# Shaping a minibinder against dTTP/UTP pyrophosphatase

Our target is a dTTP/UTP pyrophosphatase from Peptoniphilaceae, and our binder is a small protein of 64 residues.

Here is the target: MGLILASNSPRRKAILQREGIAFTAISPNFEEEQIRRSKPEIYVMQLAYQKAMRVREQHPKDVILAADTVVVLGEEILGKPRDRKDAESMLSRLRGRTHRVLSGYCILGKEKYVDYEETRVHFPDFSDESMAAYLDRDLYADKAGAYGLQDITEFMVQIDGSYDNVVGLPVEAIRAHL

And here is the starting design: MRRISLDELKKYLKKKYGDRVDVFFAKNYVVLVLFDDENGRMYAFKGFPKSDEELLEKIEEVLK

This is the structural model for those sequences.
């Protein structure tokens, strides 16, 4: 019996490694388009659950951990940008505002847990030049809301909650269940 | 008056519906998972109903 992280995310792997938690990473090979977008909290919990269940099929004796993370402005889920123009649009909409980052998580072991964590993120009214400088670093394409908190150096970001939740794994909440 | 525990609720649902359903208490939600085939579909009720009767009614509504 061991821990399996049902994710390919380098960021989630790095968080577990930093915490000294031993794991094997296995891709859930799950088509997220199968899950209808709904209330953001439900959506991320459902995705985390489905990913964990997919991996559990082949690993019924292991503890499975899965997560899913979204950026939410108001009630709108911001996905990964399609291109640079879409990324500019997303960052412009987040500029000068407070948004939420939600991570759903699922742990399937002797005990089973499905829950989510929310972190509030405040973006300053950064300049167009700072936005362009960030986007020129080409780090936005694989990230919801067109940003990774761990990557931003062009402007200061304030958060209320867990840094790791924004990065992609609410490890503080998850450790209590491992 | 008295709130059903998660364990009691899981036992009740398992007895009545077998392995086709499971339930979780998340932040601000009661979460229900239905297994029609191999896929689970998730439903959630925001807040905790004021009574066990109301909770069970909401769950039964989804299951029927």
């Amino acid at each position: 019996m061991g821990l399996i992280l049902a994710s390919n995310s380098p960021r989630r792997k790095a968080i577990l490694q930093r915490e000294g938690i031993a794991f094997t990473a296995i891709s859930p090979n799950f088509e997220e388009e199968q899950i209808r977008r709904s209330k953001p909290e439900i959506y991320v919990m459902q995705l985390a659950y489905q990913k964990a269940m997919r991996v559990r099929e082949q690993h019924p004796k292991d503890v499975i951990l899965a997560a899913d993370t979204v950026v939410v402005l108001g009630e709108e889920i911001l996905g990964k940008p399609r291109d640079r123009k879409d990324a500019e649009s997303m960052l412009s909409r987040l500029r000068g505002r407070t948004h939420r980052v939600l991570s759903g998580y699922c742990i399937l072991g002797k005990e089973k847990y499905v829950d989510y964590e929310e972190t509030r993120v405040h973006f300053p009214d950064f300049s167009d030049e700072s936005m362009a400088a960030y986007l020129d670093r080409d780090l936005y394409a694989d990230k919801a809301g067109a940003y990774g908190l761990q990557d931003i150096t062009e402007f200061m970001v304030q958060i209320d909650g867990s840094y790791d939740n924004v990065v992609g794994l609410p490890v503080e909440a998850i450790r209590a269940h491992l | 008056m008295r709130r059903i525990s998660l364990d009691e609720l899981k036992k009740y649902l398992k007895k009545k519906y077998g392995d086709r359903v499971d339930v979780f208490f998340a932040k601000n939600y009661v979460v229900l998972v239905l297994f029609d085939d191999e896929n689970g579909r998730m439903y959630a009720f925001k807040g905790f109903p004021k009574s066990d009767e109301e909770l069970l009614e909401k769950i039964e509504e989804v299951l029927k």

The site has two main parts. A target helix presents E41, I42, M45, Q46, Y49, Q50 and M53, with K39 in a loop just before it, and a target strand runs from K112 to E117. The binder meets them with three strands and a loop.

Every structure and effect we discuss is computed, and none comes from a measurement. Each step changes the working design, meaning the best so far, and is judged against it.

## The third strand and its neighbours

We begin with K10R/M42F: predicted binding improves over the starting design. On the binder's third strand, M42 lies against target M45, Q46 and Y49. Phenylalanine keeps those partners and also reaches target I42, so its broad ring plausibly covers this greasy patch better. R10, on the binder's first helix, only grazes target K112. Elsewhere, binder D22 gains a salt bridge to target K112, while binder G40 loses its backbone hydrogen bond to target Q50. We cannot divide the credit, and both changes go forward.

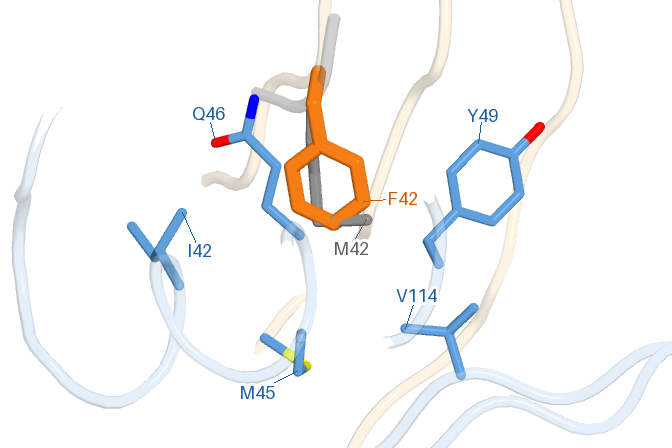
M42F beside target I42, M45, Q46, Y49 and V114, with the old side chain gray, the new one orange and the target's residues blue. Throughout, dashed lines are the polar contacts of just the one model drawn; the description keeps to bonds found in a majority of the models.

The predicted affinity of F25Y/A26V, set against the working design, comes out behind. Binder position 25 loses its faint touch on target V114. In the binder's loop, valine keeps alanine's contacts with target M45 and D115 and adds Y116. But its neighbour K27 loses a backbone hydrogen bond to target D115 and a salt bridge to E117, so perhaps the added bulk displaces the loop. We keep neither change.

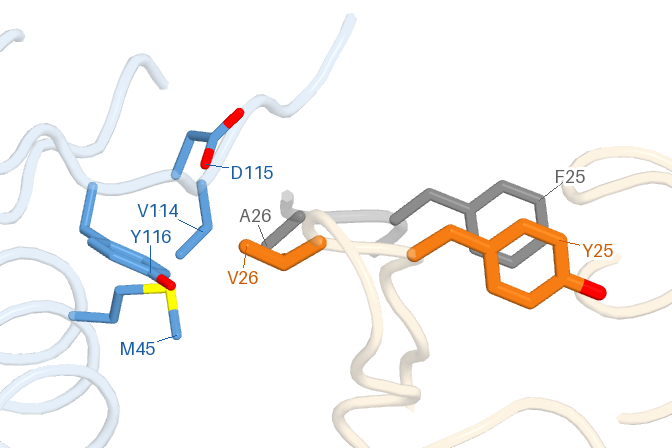
A26V and F25Y with target M45, V114, D115 and Y116.

With F42I, the binder is expected to hold the target less firmly. Isoleucine still meets target Q46 and Y49 but no longer reaches target I42 or M45. The backbone of binder N39 and G40 gains hydrogen bonds to target Q50, apparently too little to repay the lost ring. F42 stays.

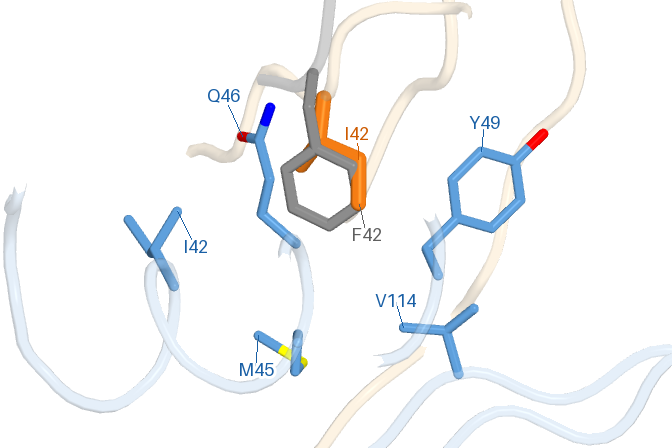
F42I with target I42, M45, Q46, Y49 and V114.

Next comes F24E/Y29V, and modelled binding worsens sharply. On the binder's first strand, F24 nestles among target Y49, K112, Y113 and V114. On its second, Y29 covers target E41, I42, M45 and Y116. The variant cannot be placed reliably, so we have no new contacts to read. Trading those rings for a charge and a short side chain probably removes much of the packing, and we discard the pair.

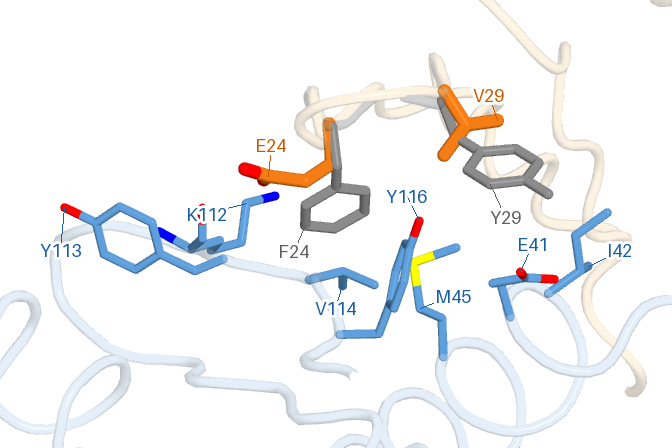
F24E/Y29V laid onto the earlier design's pose, with target E41, I42, M45, K112, Y113, V114 and Y116.

Now R2I/A26T/K27A: predicted binding deteriorates. Binder position 2 has no lasting contact either way, and T26 meets target M45 and D115 as alanine does. A27 keeps the backbone hydrogen bond to target D115 but gives up lysine's contacts with Y116 and its salt bridge to E117. Binder Y29 and V31 also leave target M45. Removing a positive charge beside acidic residues is a plausible cost, though it is not isolated here. All three changes are dropped.

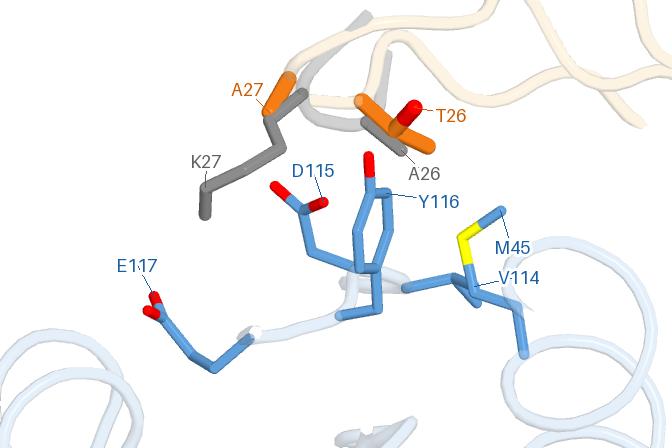
A26T and K27A with target M45, V114, D115, Y116 and E117.

The computed affinity of G40I comes out ahead. Glycine, on the binder's third strand, has no side chain and hardly meets target Q50, whereas isoleucine rests against it. Glutamine has a polar tip but a hydrocarbon stem, which may explain why a nonpolar partner suits it. I40 joins the working design.

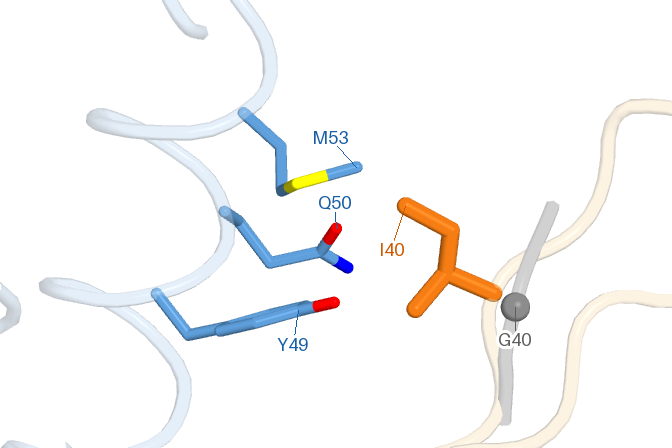
G40I with target Y49, Q50 and M53.

With F42L, the binder's predicted grip loosens. Leucine retains target Q46 but loses target I42, M45 and Y49. Binder F35 gains contact with target Y49, and binder I40 a backbone hydrogen bond to target Q50, without making up the difference. Taken with isoleucine, this suggests that the position needs the ring's reach and shape as well as its greasiness. We keep F42.

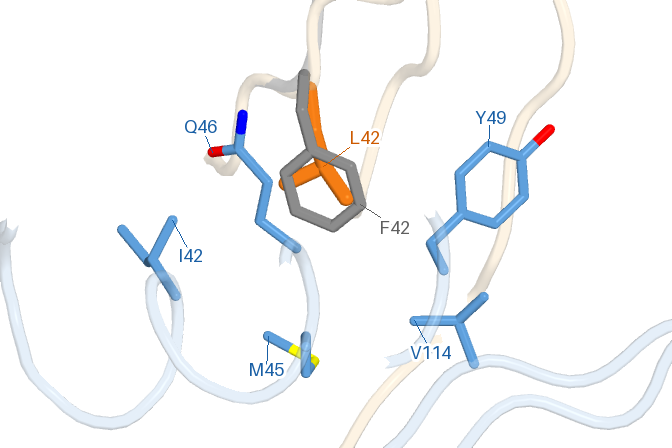
F42L with target I42, M45, Q46, Y49 and V114.

## The aromatic face and the loop

We turn to F24A/N28H/F35H, where predicted binding worsens. Binder A24 keeps only target V114, letting go of Y49, K112 and Y113. Binder H28 merely brushes target Y116, where asparagine makes a hydrogen bond. Binder H35 keeps target M53 and adds packing and a hydrogen bond with Y49. The losses seem to outweigh the gains, and the working design stands.

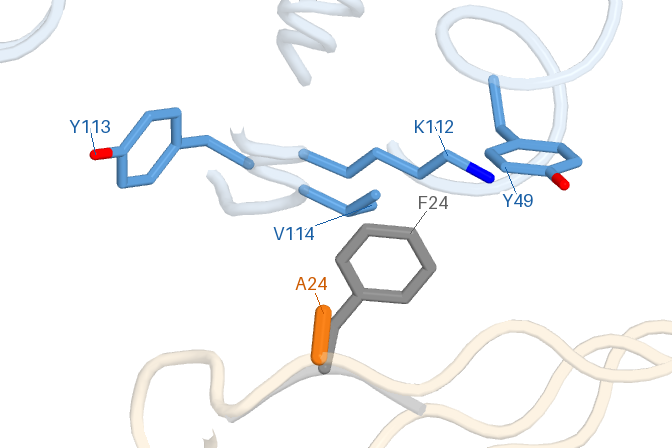
F24A with target Y49, K112, Y113 and V114.

Then F24V/Y29K/K46Y: modelled binding deteriorates greatly, and no dependable arrangement of the complex emerges. Replacing binder K46 removes a positive charge near target K39, which in principle relieves repulsion. But the binder also loses the F24 ring against target Y49 and V114, and the Y29 ring against target I42 and Y116. Those losses are the likelier explanation. Nothing is carried forward.

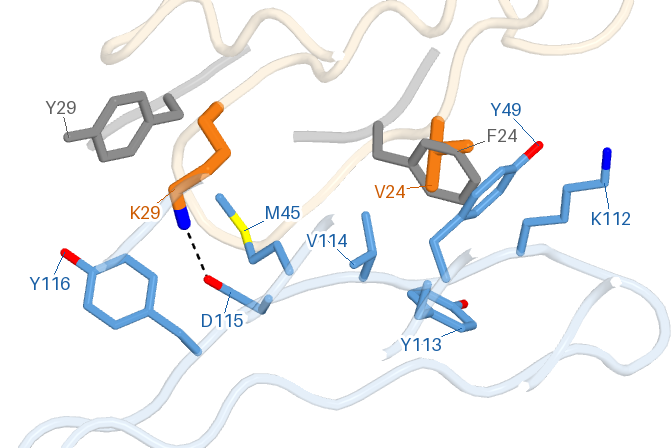
F24V and Y29K with target M45, Y49 and K112 through Y116.

The expected affinity of K27Y/I40H falls behind that of the working design. Binder Y27 keeps the backbone bond to target D115 and still leans on Y116, but loses the hydrogen bond to that residue's backbone and the salt bridge to E117. Binder H40 stays against target Q50, adding a hydrogen bond there and contact with Y49. Meanwhile, binder N28 loses its bond to target Y116, and binder F35 leaves target M53. The missing charge may again matter, and we take neither change.

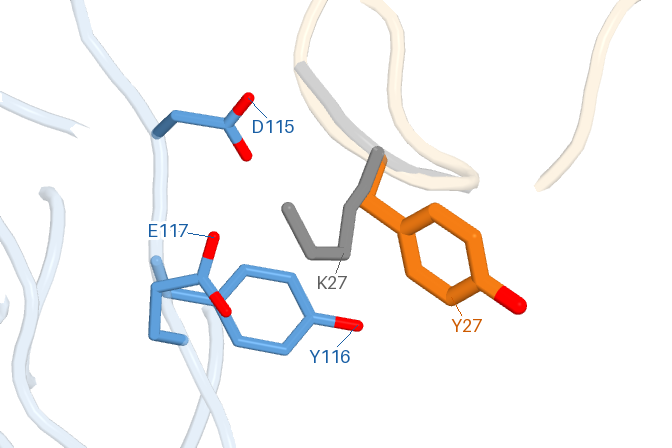
K27Y with target D115, Y116 and E117.

With F24R/V31I/F42Y, the binder is predicted to hold the target far less firmly, and its placement becomes uncertain. Arginine brings a charge where binder F24 meets target K112 and V114. Isoleucine enlarges a side chain already against target M45, and tyrosine adds a hydroxyl to the ring covering the target helix. Any of these could hurt, and without new contacts we cannot say which does. We leave all three behind.

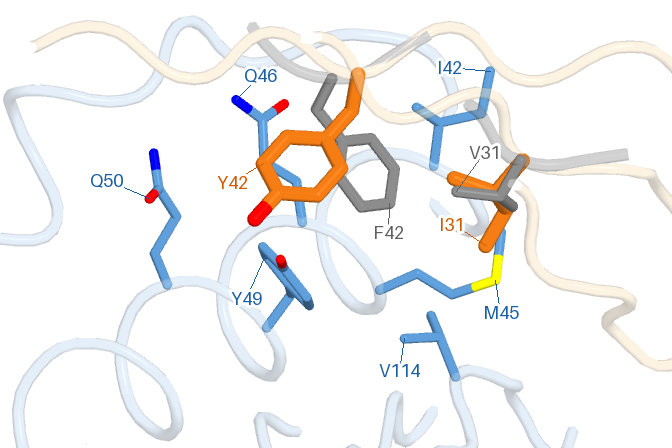
F42Y and V31I laid onto the earlier design's pose, with target I42, M45, Q46, Y49, Q50 and V114.

Consider now A26T/R41D/A44G, for which computed binding improves. Binder T26 keeps alanine's partners, target M45 and D115. Binder D41 just grazes target Q46, where arginine has no stable contact, and binder G44 largely gives up alanine's contact with target I42.

Around them, binder R10 settles against target K112 despite their like charges. Binder K27 lies against target E117 but loses its hydrogen bond to Y116's backbone, and binder Y29 and V31 leave target M45. These mixed shifts do not clearly explain the gain. All three changes enter the working design.

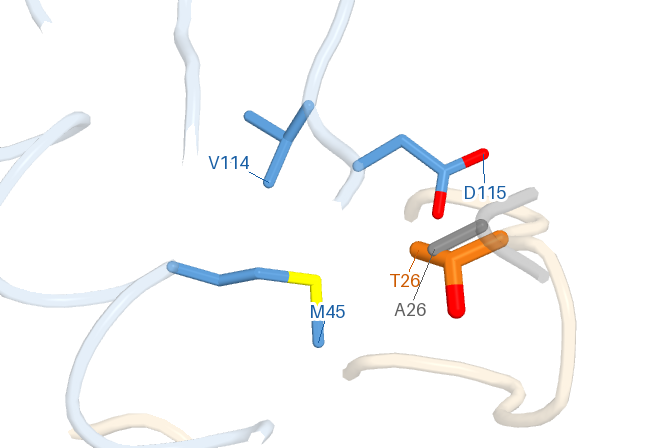
A26T with target M45, V114 and D115.

## The second strand

Take Y29R/F35K: predicted binding deteriorates steeply. Binder Y29 now lies against target K39, E41, I42 and Y116. Arginine loses that packing and puts a positive charge near target K39. Binder K35 preserves phenylalanine's contact with target Y49 and adds a hydrogen bond. The contacts thus point toward position 29, although the pair cannot prove it. Both rings stay.

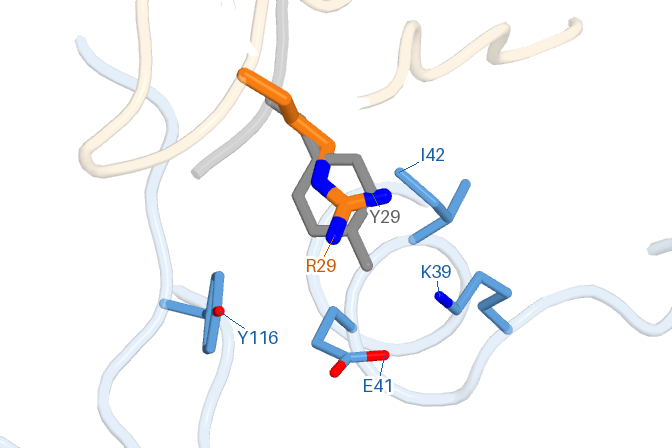
Y29R with target K39, E41, I42 and Y116.

The modelled affinity of F25K/F35I/Y43F comes out behind. Binder position 25 loses its light touch on target V114, and position 43 has no regular partner before or after. Binder I35 scarcely reaches target Y49, which suggests that a useful contact between rings is gone. Binder R10 also leaves target K112, while binder V31 regains target M45. The working design is unchanged.

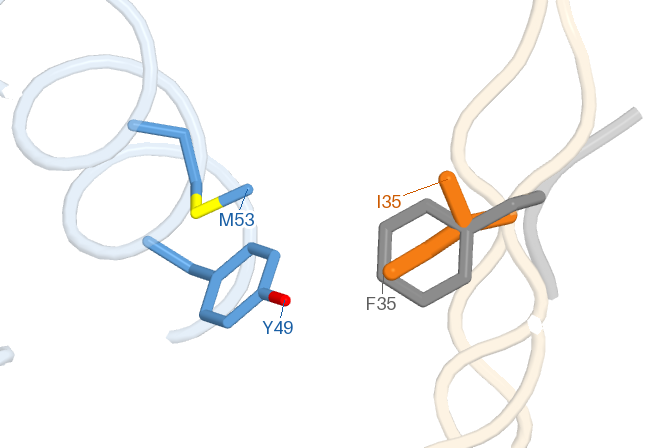
F35I with target Y49 and M53.

## The loop and the periphery

With R10E/T26S, the binder's expected hold is much weaker. Binder E10 turns a like-charge encounter with target K112 into a salt bridge, and binder S26 still meets target M45 and D115. That sounds favorable, but arginine's packing and threonine's methyl group are gone, and binder I40 loses both its backbone hydrogen bond to target Q46 and its contact with Y49. The contacts hardly explain so large a drop. We retain R10 and T26.

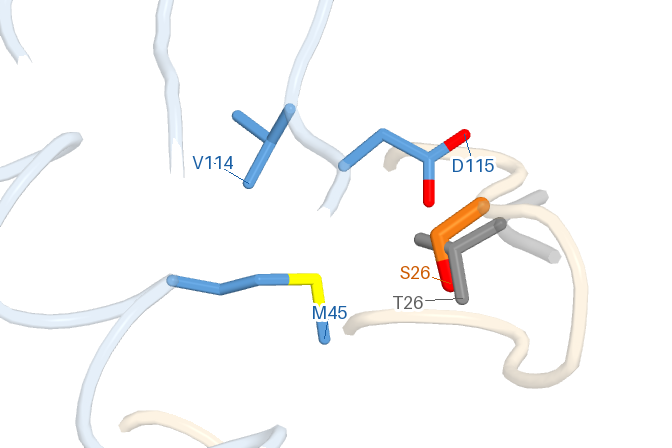
T26S with target M45, V114 and D115.

Here is Y43F on its own, and predicted binding holds about level. Neither ring at this third-strand position makes lasting contact with the target, so the hydroxyl seems dispensable, even though binder Y29 loses touch with target K39. This suggests that the decline with F25K/F35I/Y43F owes more to the other two changes. We stay with Y43.

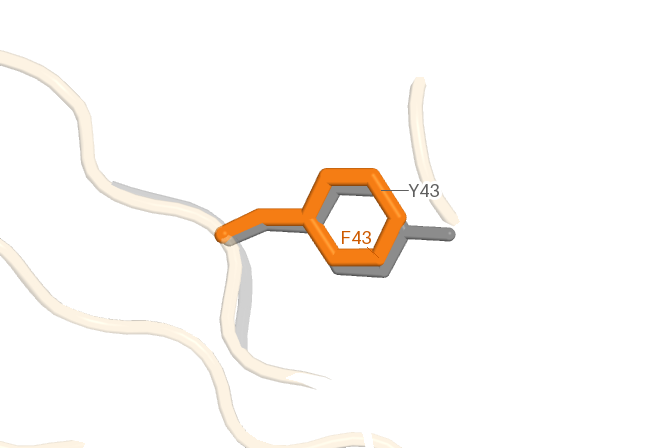
Y43F, with no target residue close enough to be drawn.

Now T26V: computed binding deteriorates versus the working design. Valine replaces threonine's hydroxyl with a methyl group, keeping target M45 and D115 and adding Y116. Binder K27 gains a salt bridge to target D115 and a hydrogen bond to Y116's backbone, but loses its own backbone bond to D115. Binder F24 leaves target Y113, and binder R10 loses its packing against target K112. The backbone bond and the Y113 contact also disappear with F25Y/A26V, so valine may seat this loop less well. T26 stays.

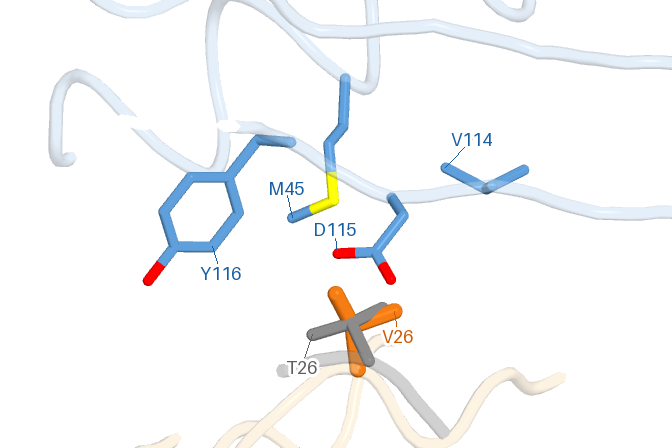
T26V with target M45, V114, D115 and Y116.

## The whole interface

The best design overall carries K10R/A26T/G40I/R41D/M42F/A44G. It is predicted to bind far better than the start, with a confidently modelled interface.

Here is its sequence: MRRISLDELRKYLKKKYGDRVDVFFTKNYVVLVLFDDENIDFYGFKGFPKSDEELLEKIEEVLK

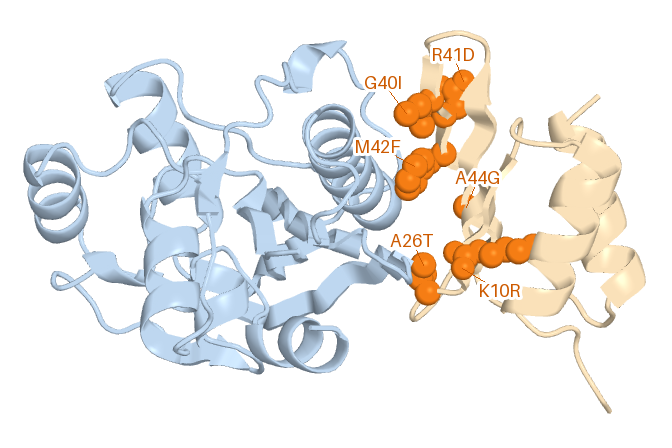
The final complex, with the target pale blue, the binder pale orange and the side chains that differ from the start as orange spheres.

So what does this target want? Along its helix, the predictions favor broad nonpolar cover. The clearest evidence is for phenylalanine at binder position 42, spanning target I42, M45, Q46 and Y49, and for isoleucine over glycine at position 40, against target Q50. They also favor keeping binder F24 and Y29, whose rings bridge the target's helix and strand, and binder F35 against target Y49, although that evidence comes from combined changes.

Along the target strand, the favored binder loop has threonine at 26, lysine at 27 and asparagine at 28. It supplies a backbone hydrogen bond to target D115, a salt bridge to E117 and a hydrogen bond to Y116. Binder D22 and R10 meet target K112.

The predictions argue against isoleucine or leucine at binder position 42 and valine at 26, and, less directly, against small or charged replacements for the rings at 24 and 29 or removing the charge at 27. Against this target, a new hydrogen bond or salt bridge is seldom predicted to repay the loss of established packing.